# Designing a minibinder against a DUF4304 domain-containing protein

Target, a DUF4304 domain-containing protein: MADGSAPTAQQAFTALMRARIAPGLRALGFKGSGRTYELPHLETWALIGFQKAAHSTAEHIEFTVNVTVADKRGWAQARRREPHLPARPSPNTVYGAAAWHSRIGRLLPANRDTWWTISATTDPEPVARGVISAVTEYALPAIRERRRA

Starting binder: DLEYEFAEAVFSDPARAERLLVELVRREGVRASDLFPPPDDPDDPHARRLYDRVVAVLKRHGLWR

A model of the two together, with the target as the first chain:
């Protein structure tokens, strides 16, 4: 058993992702683990990525969600021109016209950069519920819209 | 949407991408490091090249924090 050490914000974030957010995303049809998840589709890459703020510390982590959609054929063409591109786009970077990208806060009604905070003492349930609700209500519809485009 | 326009221009029109990047950081009122974290995968050359360029541009403009 632990020697009585309090968990760090990093441990709390890892537990939040493993115990709550990842299972919630899988219930929505995503596949993946850690900080990158895919909604499988025959013709498109549709991905969600979790991005920690660079200023996060042992006491406080802030994170947000990135959403990426790319046509699989167009992505394959982009890789022919740029062979160092990965087989699947990362949702946590941008690729110009080869892949549509948005921060989840830009998809919400407030249209502002949206970040969640977790520390060793944060109740993880409201954080997880907020993330899953944002994905369900805003990221999934945006993915569907970009698939039709 | 400034983020989308930046993403679209980032490799096809570098001068426009730099202007959009500066505008994005100034309008958002947030620290640039919150907008552009280091790459998740250290072996992803695309993500590394993009990050280094963003940091260099923003440092030249006094906006990297």
């Amino acid at each position: 058993m632990a020697d009585g050490s309090a968990p760090t914000a990093q441990q709390a974030f890892t537990a939040l992702m493993r115990a709550r957010i990842a299972p919630g995303l899988r219930a929505l049809g995503f596949k993946g683990s850690g900080r990158t998840y895919e909604l499988p589709h025959l013709e498109t890459w549709a991905l969600i990525g979790f991005q920690k703020a660079a200023h996060s510390t042992a006491e406080h982590i802030e994170f947000t969600v990135n959403v990426t959609v790319a046509d699989k054929r167009g992505w394959a063409q982009a890789r022919r021109r740029e062979p160092h591109l990965p087989a699947r786009p990362s949702p946590n970077t941008v690729y110009g016209a080869a892949a549509w990208h948005s921060r989840i806060g830009r998809l919400l009604p407030a249209n502002r950069d949206t970040w969640w905070t977790i520390s060793a003492t944060t109740d993880p349930e409201p954080v997880a519920r907020g993330v899953i609700s944002a994905v369900t209500e805003y990221a999934l519809p945006a993915i569907r819209e970009r698939r039709r485009a | 949407d400034l983020e989308y326009e930046f993403a679209e221009a980032v490799f096809s029109d570098p001068a426009r991408a730099e202007r959009l990047l500066v505008e994005l950081v100034r309008r958002e009122g947030v620290r640039a490091s919150d907008l552009f974290p280091p790459p998740d995968d250290p072996d992803d050359p695309h993500a590394r090249r993009l990050y280094d360029r963003v940091v260099a541009v923003l440092k030249r403009h006094g906006l990297w924090r």

Every structure and every gain, loss or tie described here is computed, not measured.

## 1. What does p.Pro37Lys + p.Leu50Ala do to the binder?

Prediction: It ranks lower, with no reliable pose. In the baseline, binder loop residue Pro37 rests on target Gln51, and Leu50 in helix 3 grazes target Thr93 and Val94. Lost loop rigidity or hydrophobic bulk could be responsible.

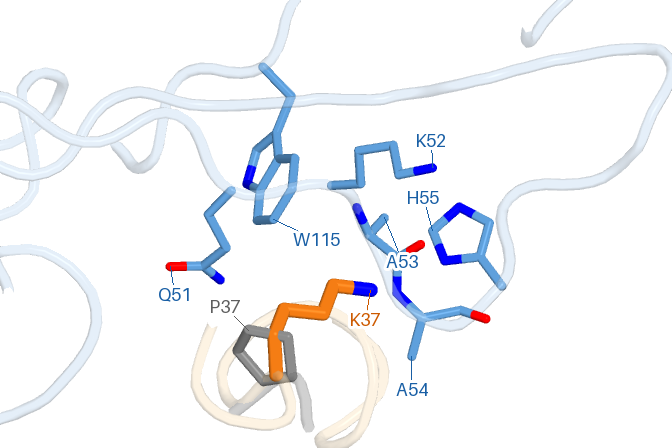
The p.Pro37Lys variant overlaid on the earlier pose near target Gln51, with the old side chain gray, the new orange and target residues blue. These views use one predicted model apiece and draw its polar contacts as dashes; the text counts only contacts that most of the models share.

## 2. What happens with p.Leu50Met alone?

Prediction: Binding is expected to be weaker, and placement is uncertain. Methionine remains hydrophobic, so leucine's branched shape may matter, either beside target Val94 or within the binder's fold.

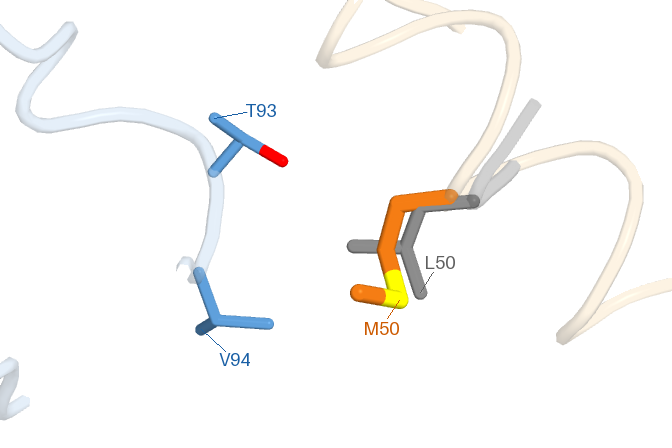
The p.Leu50Met variant overlaid on the earlier pose, beside target Thr93 and Val94.

## 3. How does p.Arg31Ser + p.Asp40Thr fare?

Prediction: The design ranks worse and lacks a dependable pose. In the baseline's loop, Arg31 brushes target His55 and Asp40 forms a salt bridge with target Arg35. Both replacements remove a charge, and their effects cannot be separated.

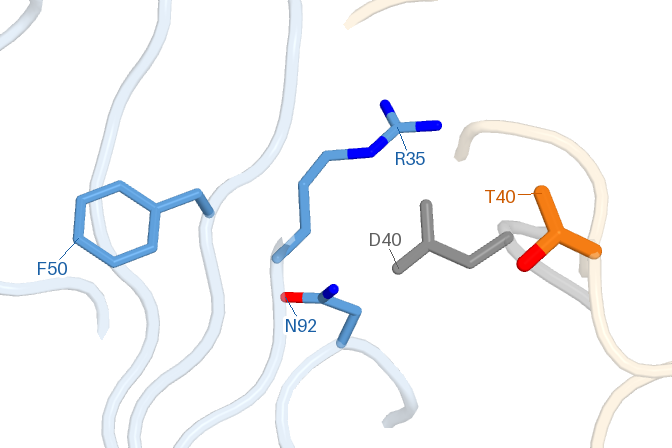
Replacement p.Asp40Thr with target Arg35, Phe50 and Asn92.

## 4. What follows from p.Glu3Arg + p.Tyr4Ile?

Prediction: The ranking is about level, so the baseline stays. In helix 1, Arg3 hydrogen-bonds to target His101 but approaches the like charge of target Arg103, which Glu3 only skimmed. Ile4 packs against target Val94, whereas Tyr4 met Trp100. Gains and costs may cancel.

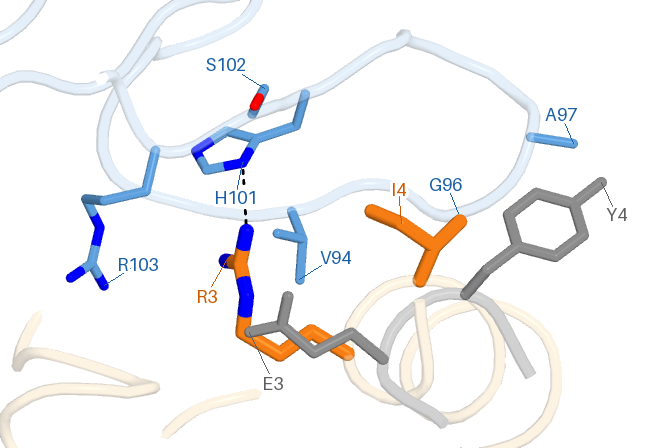
Replacements p.Glu3Arg + p.Tyr4Ile near target Val94, His101 and Arg103, with the old binder overlaid on the new pose.

## 5. Does p.Val10Ala + p.Phe11His matter?

Prediction: Predicted binding is weaker, with no settled pose. Neither original helix 1 residue steadily touches the target, so contacts do not explain this. Their hydrophobic side chains may support the binder's fold.

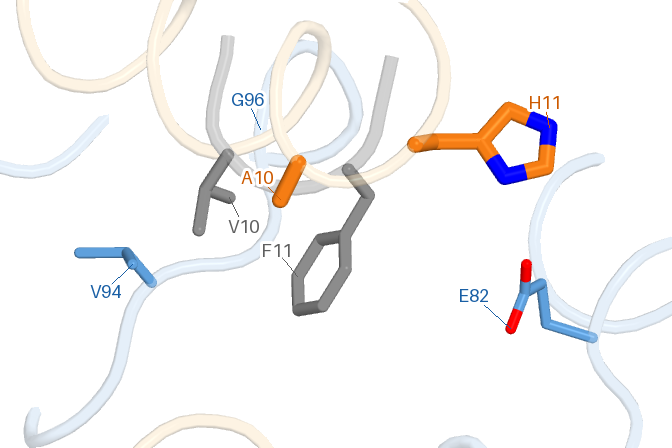
The p.Val10Ala + p.Phe11His variant overlaid on the earlier pose, near target Glu82, Val94 and Gly96.

## 6. Where does p.Glu3Asp + p.Pro45Asn rank?

Prediction: It ranks lower and cannot be placed reliably. Binder Glu3 only grazes target Arg103 and Arg106, while Pro45 in helix 3 lies against target His84. Losing that rigid ring is a plausible but untested cause.

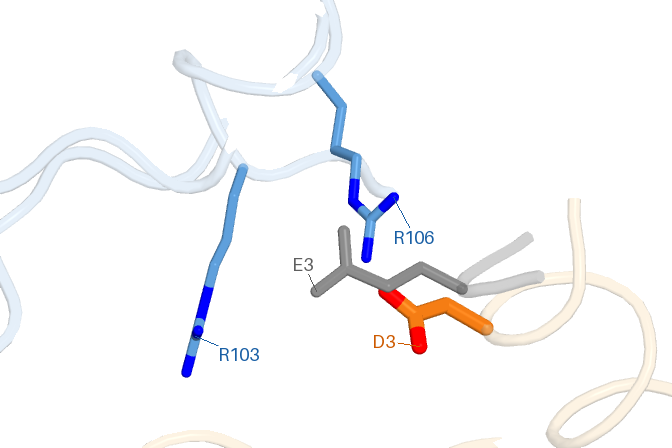
Replacement p.Glu3Asp with target Arg103 and Arg106.

## 7. What comes of p.Ala7Gly + p.His46Tyr?

Prediction: The modelled interface improves, and this becomes the baseline. In helix 3, Tyr46 gives up histidine's hydrogen bond to the target Val94 backbone but extends its packing from target Leu85 and Tyr95 to Glu82 and His84. In helix 1, Gly7 loses alanine's packing on target Val94 and backbone bond to Gly96. The larger aromatic ring may drive the gain, though neither replacement is tested alone.

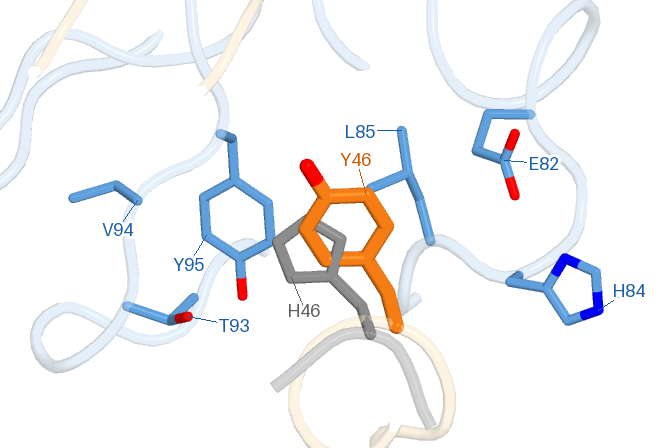
Replacement p.His46Tyr with target Glu82, His84, Leu85 and Tyr95.

## 8. What is the effect of p.Tyr46Lys + p.Arg49Lys?

Prediction: The design ranks far worse, without a trustworthy pose. Lysine lacks the flat surface of binder Tyr46, and may not reproduce the salt bridge from binder Arg49 to target Glu82.

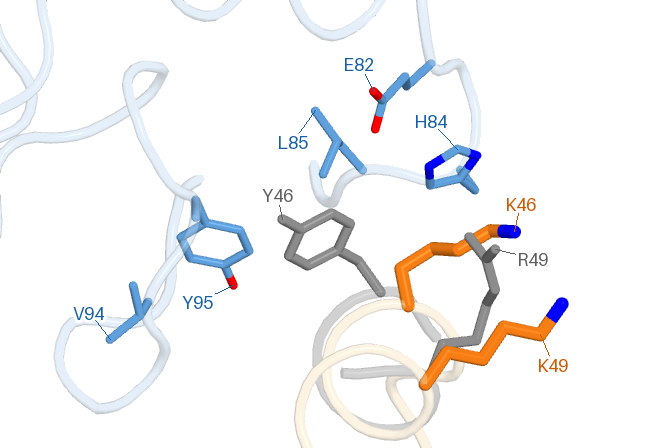
Replacements p.Tyr46Lys + p.Arg49Lys with target Glu82, His84, Leu85 and Tyr95.

## 9. How does the binder respond to p.Asp34Phe?

Prediction: Computed binding is much weaker, and the pose is unresolved. Binder loop residue Asp34 bonds through its backbone to target Gln51 and Arg103, packs against Ala53 and Trp115, and hydrogen-bonds to the Ala54 backbone. Phenylalanine's ring cannot make that last bond and may crowd the site.

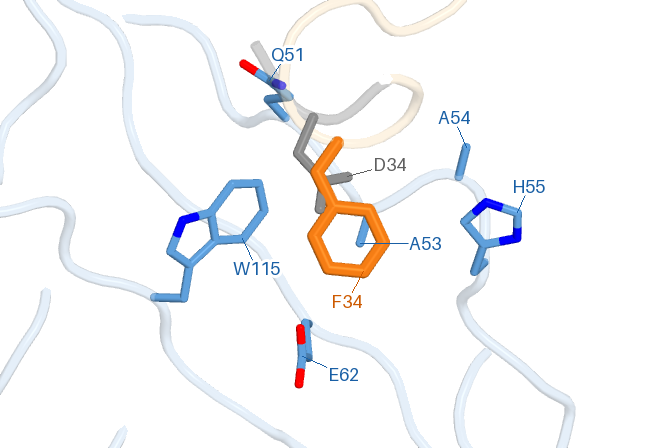
Replacement p.Asp34Phe with target Gln51, Ala53, Ala54 and Trp115.

## 10. What does p.Arg31Leu + p.Asp44Gln bring?

Prediction: It ranks lower, with uncertain placement. In the baseline's loop, Arg31 lies against target His55, while Asp44 touches target Pro86 and hydrogen-bonds to Tyr95. Longer, neutral glutamine may fit that bond poorly, though leucine could also contribute.

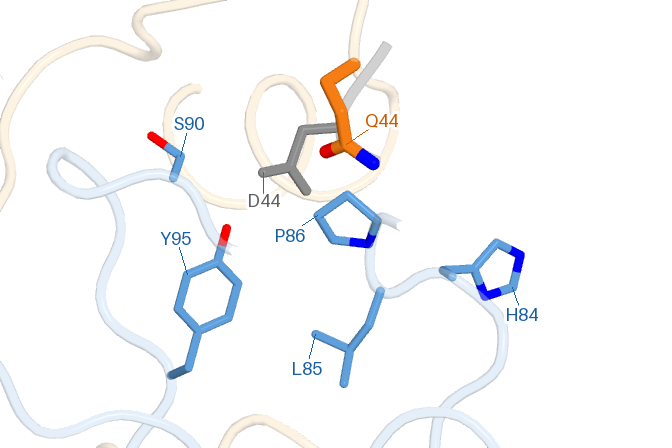
Replacement p.Asp44Gln with target Pro86 and Tyr95.

## 11. And p.Arg31Met by itself?

Prediction: The ranking is essentially unchanged, and the baseline keeps Arg31. Methionine also packs against target His55, suggesting that a long side chain suffices here without a charge.

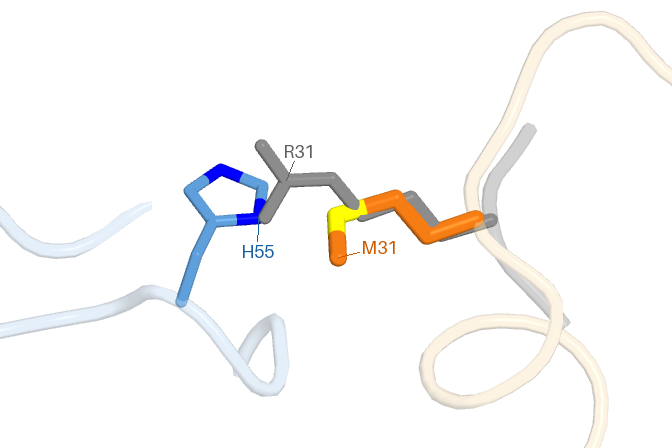
Replacement p.Arg31Met with target His55.

## 12. How does p.Tyr4Asn + p.Ser33Arg compare?

Prediction: Predicted binding is much stronger, and both replacements enter the baseline. Binder Asn4 trades tyrosine's packing on target Gly96 and Ala97 for a hydrogen bond to the His101 backbone, a role suited to its small amide. In the binder loop, Arg33 packs against target Ala54, which serine hardly reached.

Binder Leu35 also regains a backbone bond to target Arg103, lost in step 7, and binder Phe36 meets target Val94. The salt bridge from binder Asp40 disappears, so it seems dispensable. Neither replacement can take sole credit.

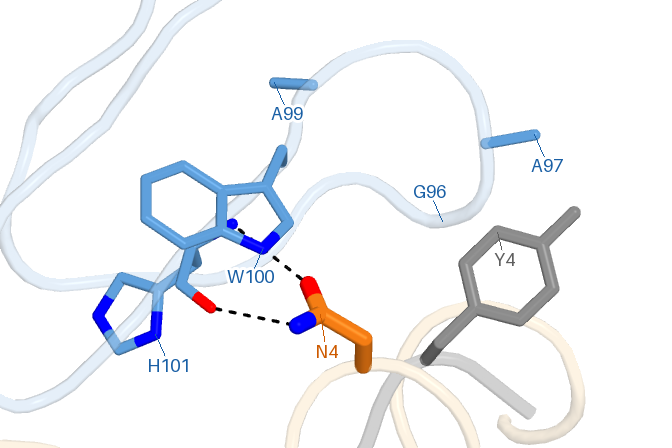
Replacement p.Tyr4Asn with target Gly96, Ala97 and His101.

## 13. What happens with p.Asp44Val + p.Ala47Ser?

Prediction: The design ranks far lower, and no convincing pose emerges. Valine cannot supply binder Asp44's hydrogen bond to target Tyr95, while serine adds polarity where Ala47 in helix 3 meets target Thr93. Either could hurt.

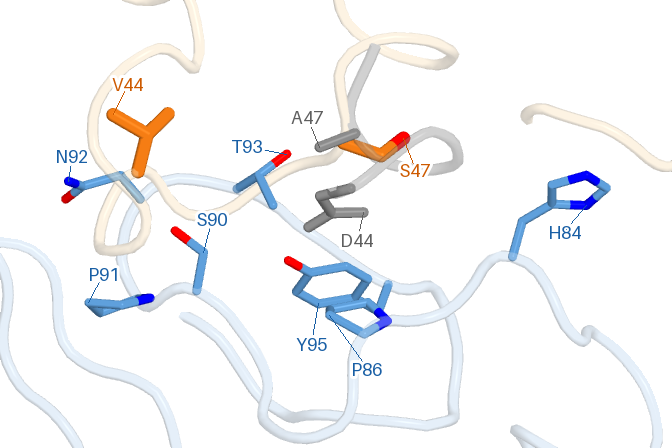
The p.Asp44Val + p.Ala47Ser variant overlaid on the earlier pose, near target Pro86, Thr93 and Tyr95.

## 14. What does p.Pro37Lys do on its own?

Prediction: The modelled interface deteriorates sharply. Lys37 retains proline's contact with target Gln51 and bonds to the Lys52 backbone, but no longer packs on Asn92. Binder Leu35 and Phe36 lose their holds on target Arg103 and Val94, suggesting that proline keeps this loop in shape.

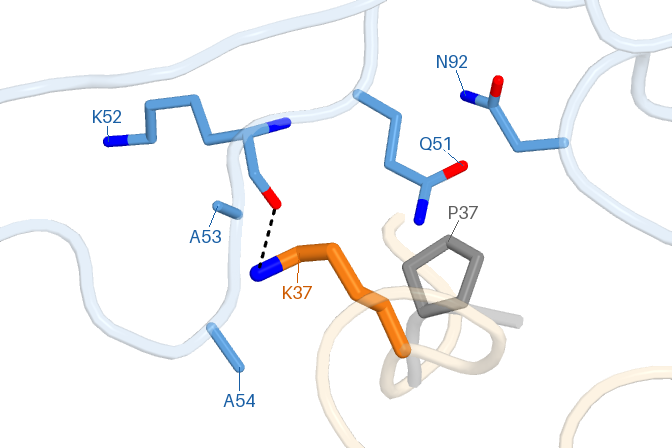
Replacement p.Pro37Lys with target Gln51, Lys52 and Asn92.

## 15. Where does p.Asp34Tyr + p.Asp40Glu land?

Prediction: It ranks much worse, with no reliable placement. Binder Asp40 now only skims target Thr36, Ser90 and Asn92. Given step 9, the aromatic ring replacing Asp34 is the likelier cause.

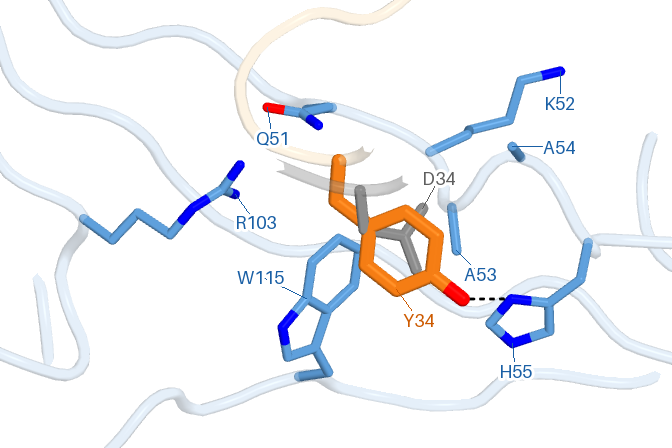
Replacement p.Asp34Tyr with target Gln51, Ala54, Arg103 and Trp115.

## 16. What results from p.Glu3Ile?

Prediction: The design ranks higher and becomes the baseline. Binder Ile3 packs against target His101, which glutamate only brushed, so a branched hydrophobic group seems to suit that ring. Target Thr93 also gains contact with binder Phe36 while losing Ala47.

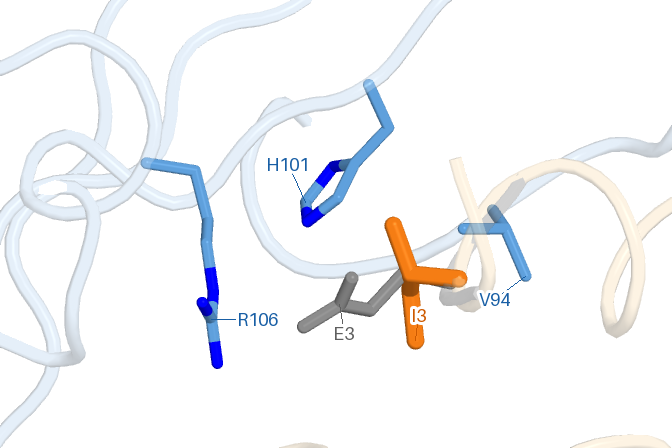
Replacement p.Glu3Ile with target Val94, His101 and Arg106.

## 17. How does p.Gly7Lys + p.Asp34Tyr turn out?

Prediction: Binding is computed to be far weaker, and the pose shifts. Unlike glycine, binder Lys7 packs on target Val94 and bonds to the Gly96 and His101 backbones, but binder Ile3 and Asn4 lose their His101 contacts. Tyr34 keeps the backbone bonds to target Gln51 and Arg103, yet exchanges the Ala54 bond for one to His55. The added bulk may displace the binder despite these new contacts.

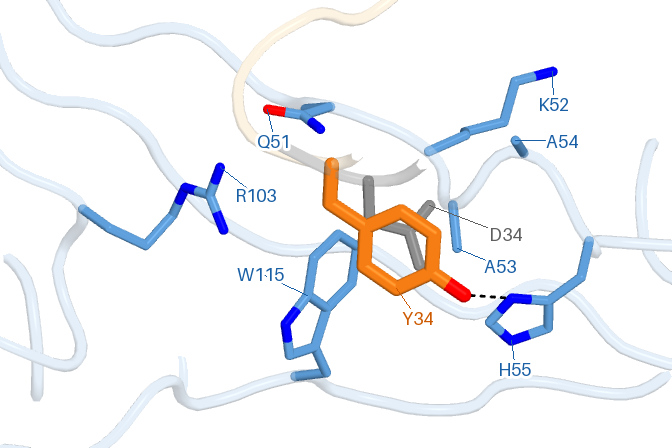
Replacement p.Asp34Tyr with target Gln51, Ala54, His55 and Arg103.

## What does this target want from a binder?

The best design, from step 16, carries p.Glu3Ile + p.Tyr4Asn + p.Ala7Gly + p.Ser33Arg + p.His46Tyr. It ranks far above the start and has a confidently predicted interface.

Final binder: DLINEFGEAVFSDPARAERLLVELVRREGVRARDLFPPPDDPDDPYARRLYDRVVAVLKRHGLWR

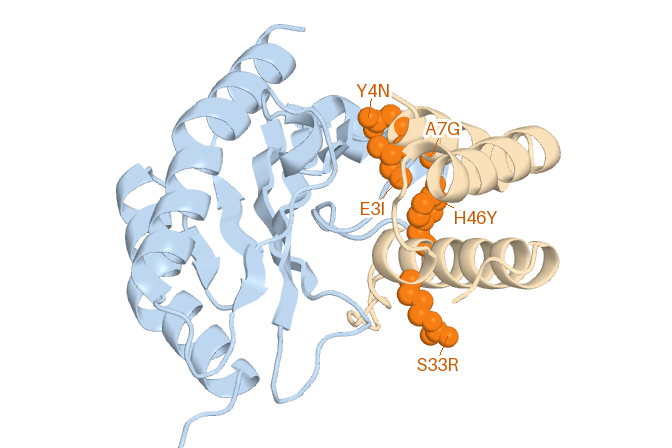
The final complex, with the target pale blue, the binder pale orange and side chains that differ from the start as orange spheres.

In binder helix 1, the predictions favor hydrophobic Ile3 and small, polar Asn4 against target His101, alongside Gly7. In the loop, they favor a long side chain at 31, Arg33 against target Ala54, compact Asp34 bonding to that residue's backbone, and rigid Pro37 beside target Gln51. Binder Asp44 supplies a hydrogen bond to target Tyr95. In helix 3, they favor aromatic Tyr46 against target Glu82, His84, Leu85 and Tyr95, with Leu50 on Val94. Some of these preferences rest only on paired replacements.

The predictions argue against aromatic rings at binder position 34, lysine at 37 and methionine at 50. More tentatively, they discourage disturbing Val10, Phe11, Asp44, Pro45 or Tyr46.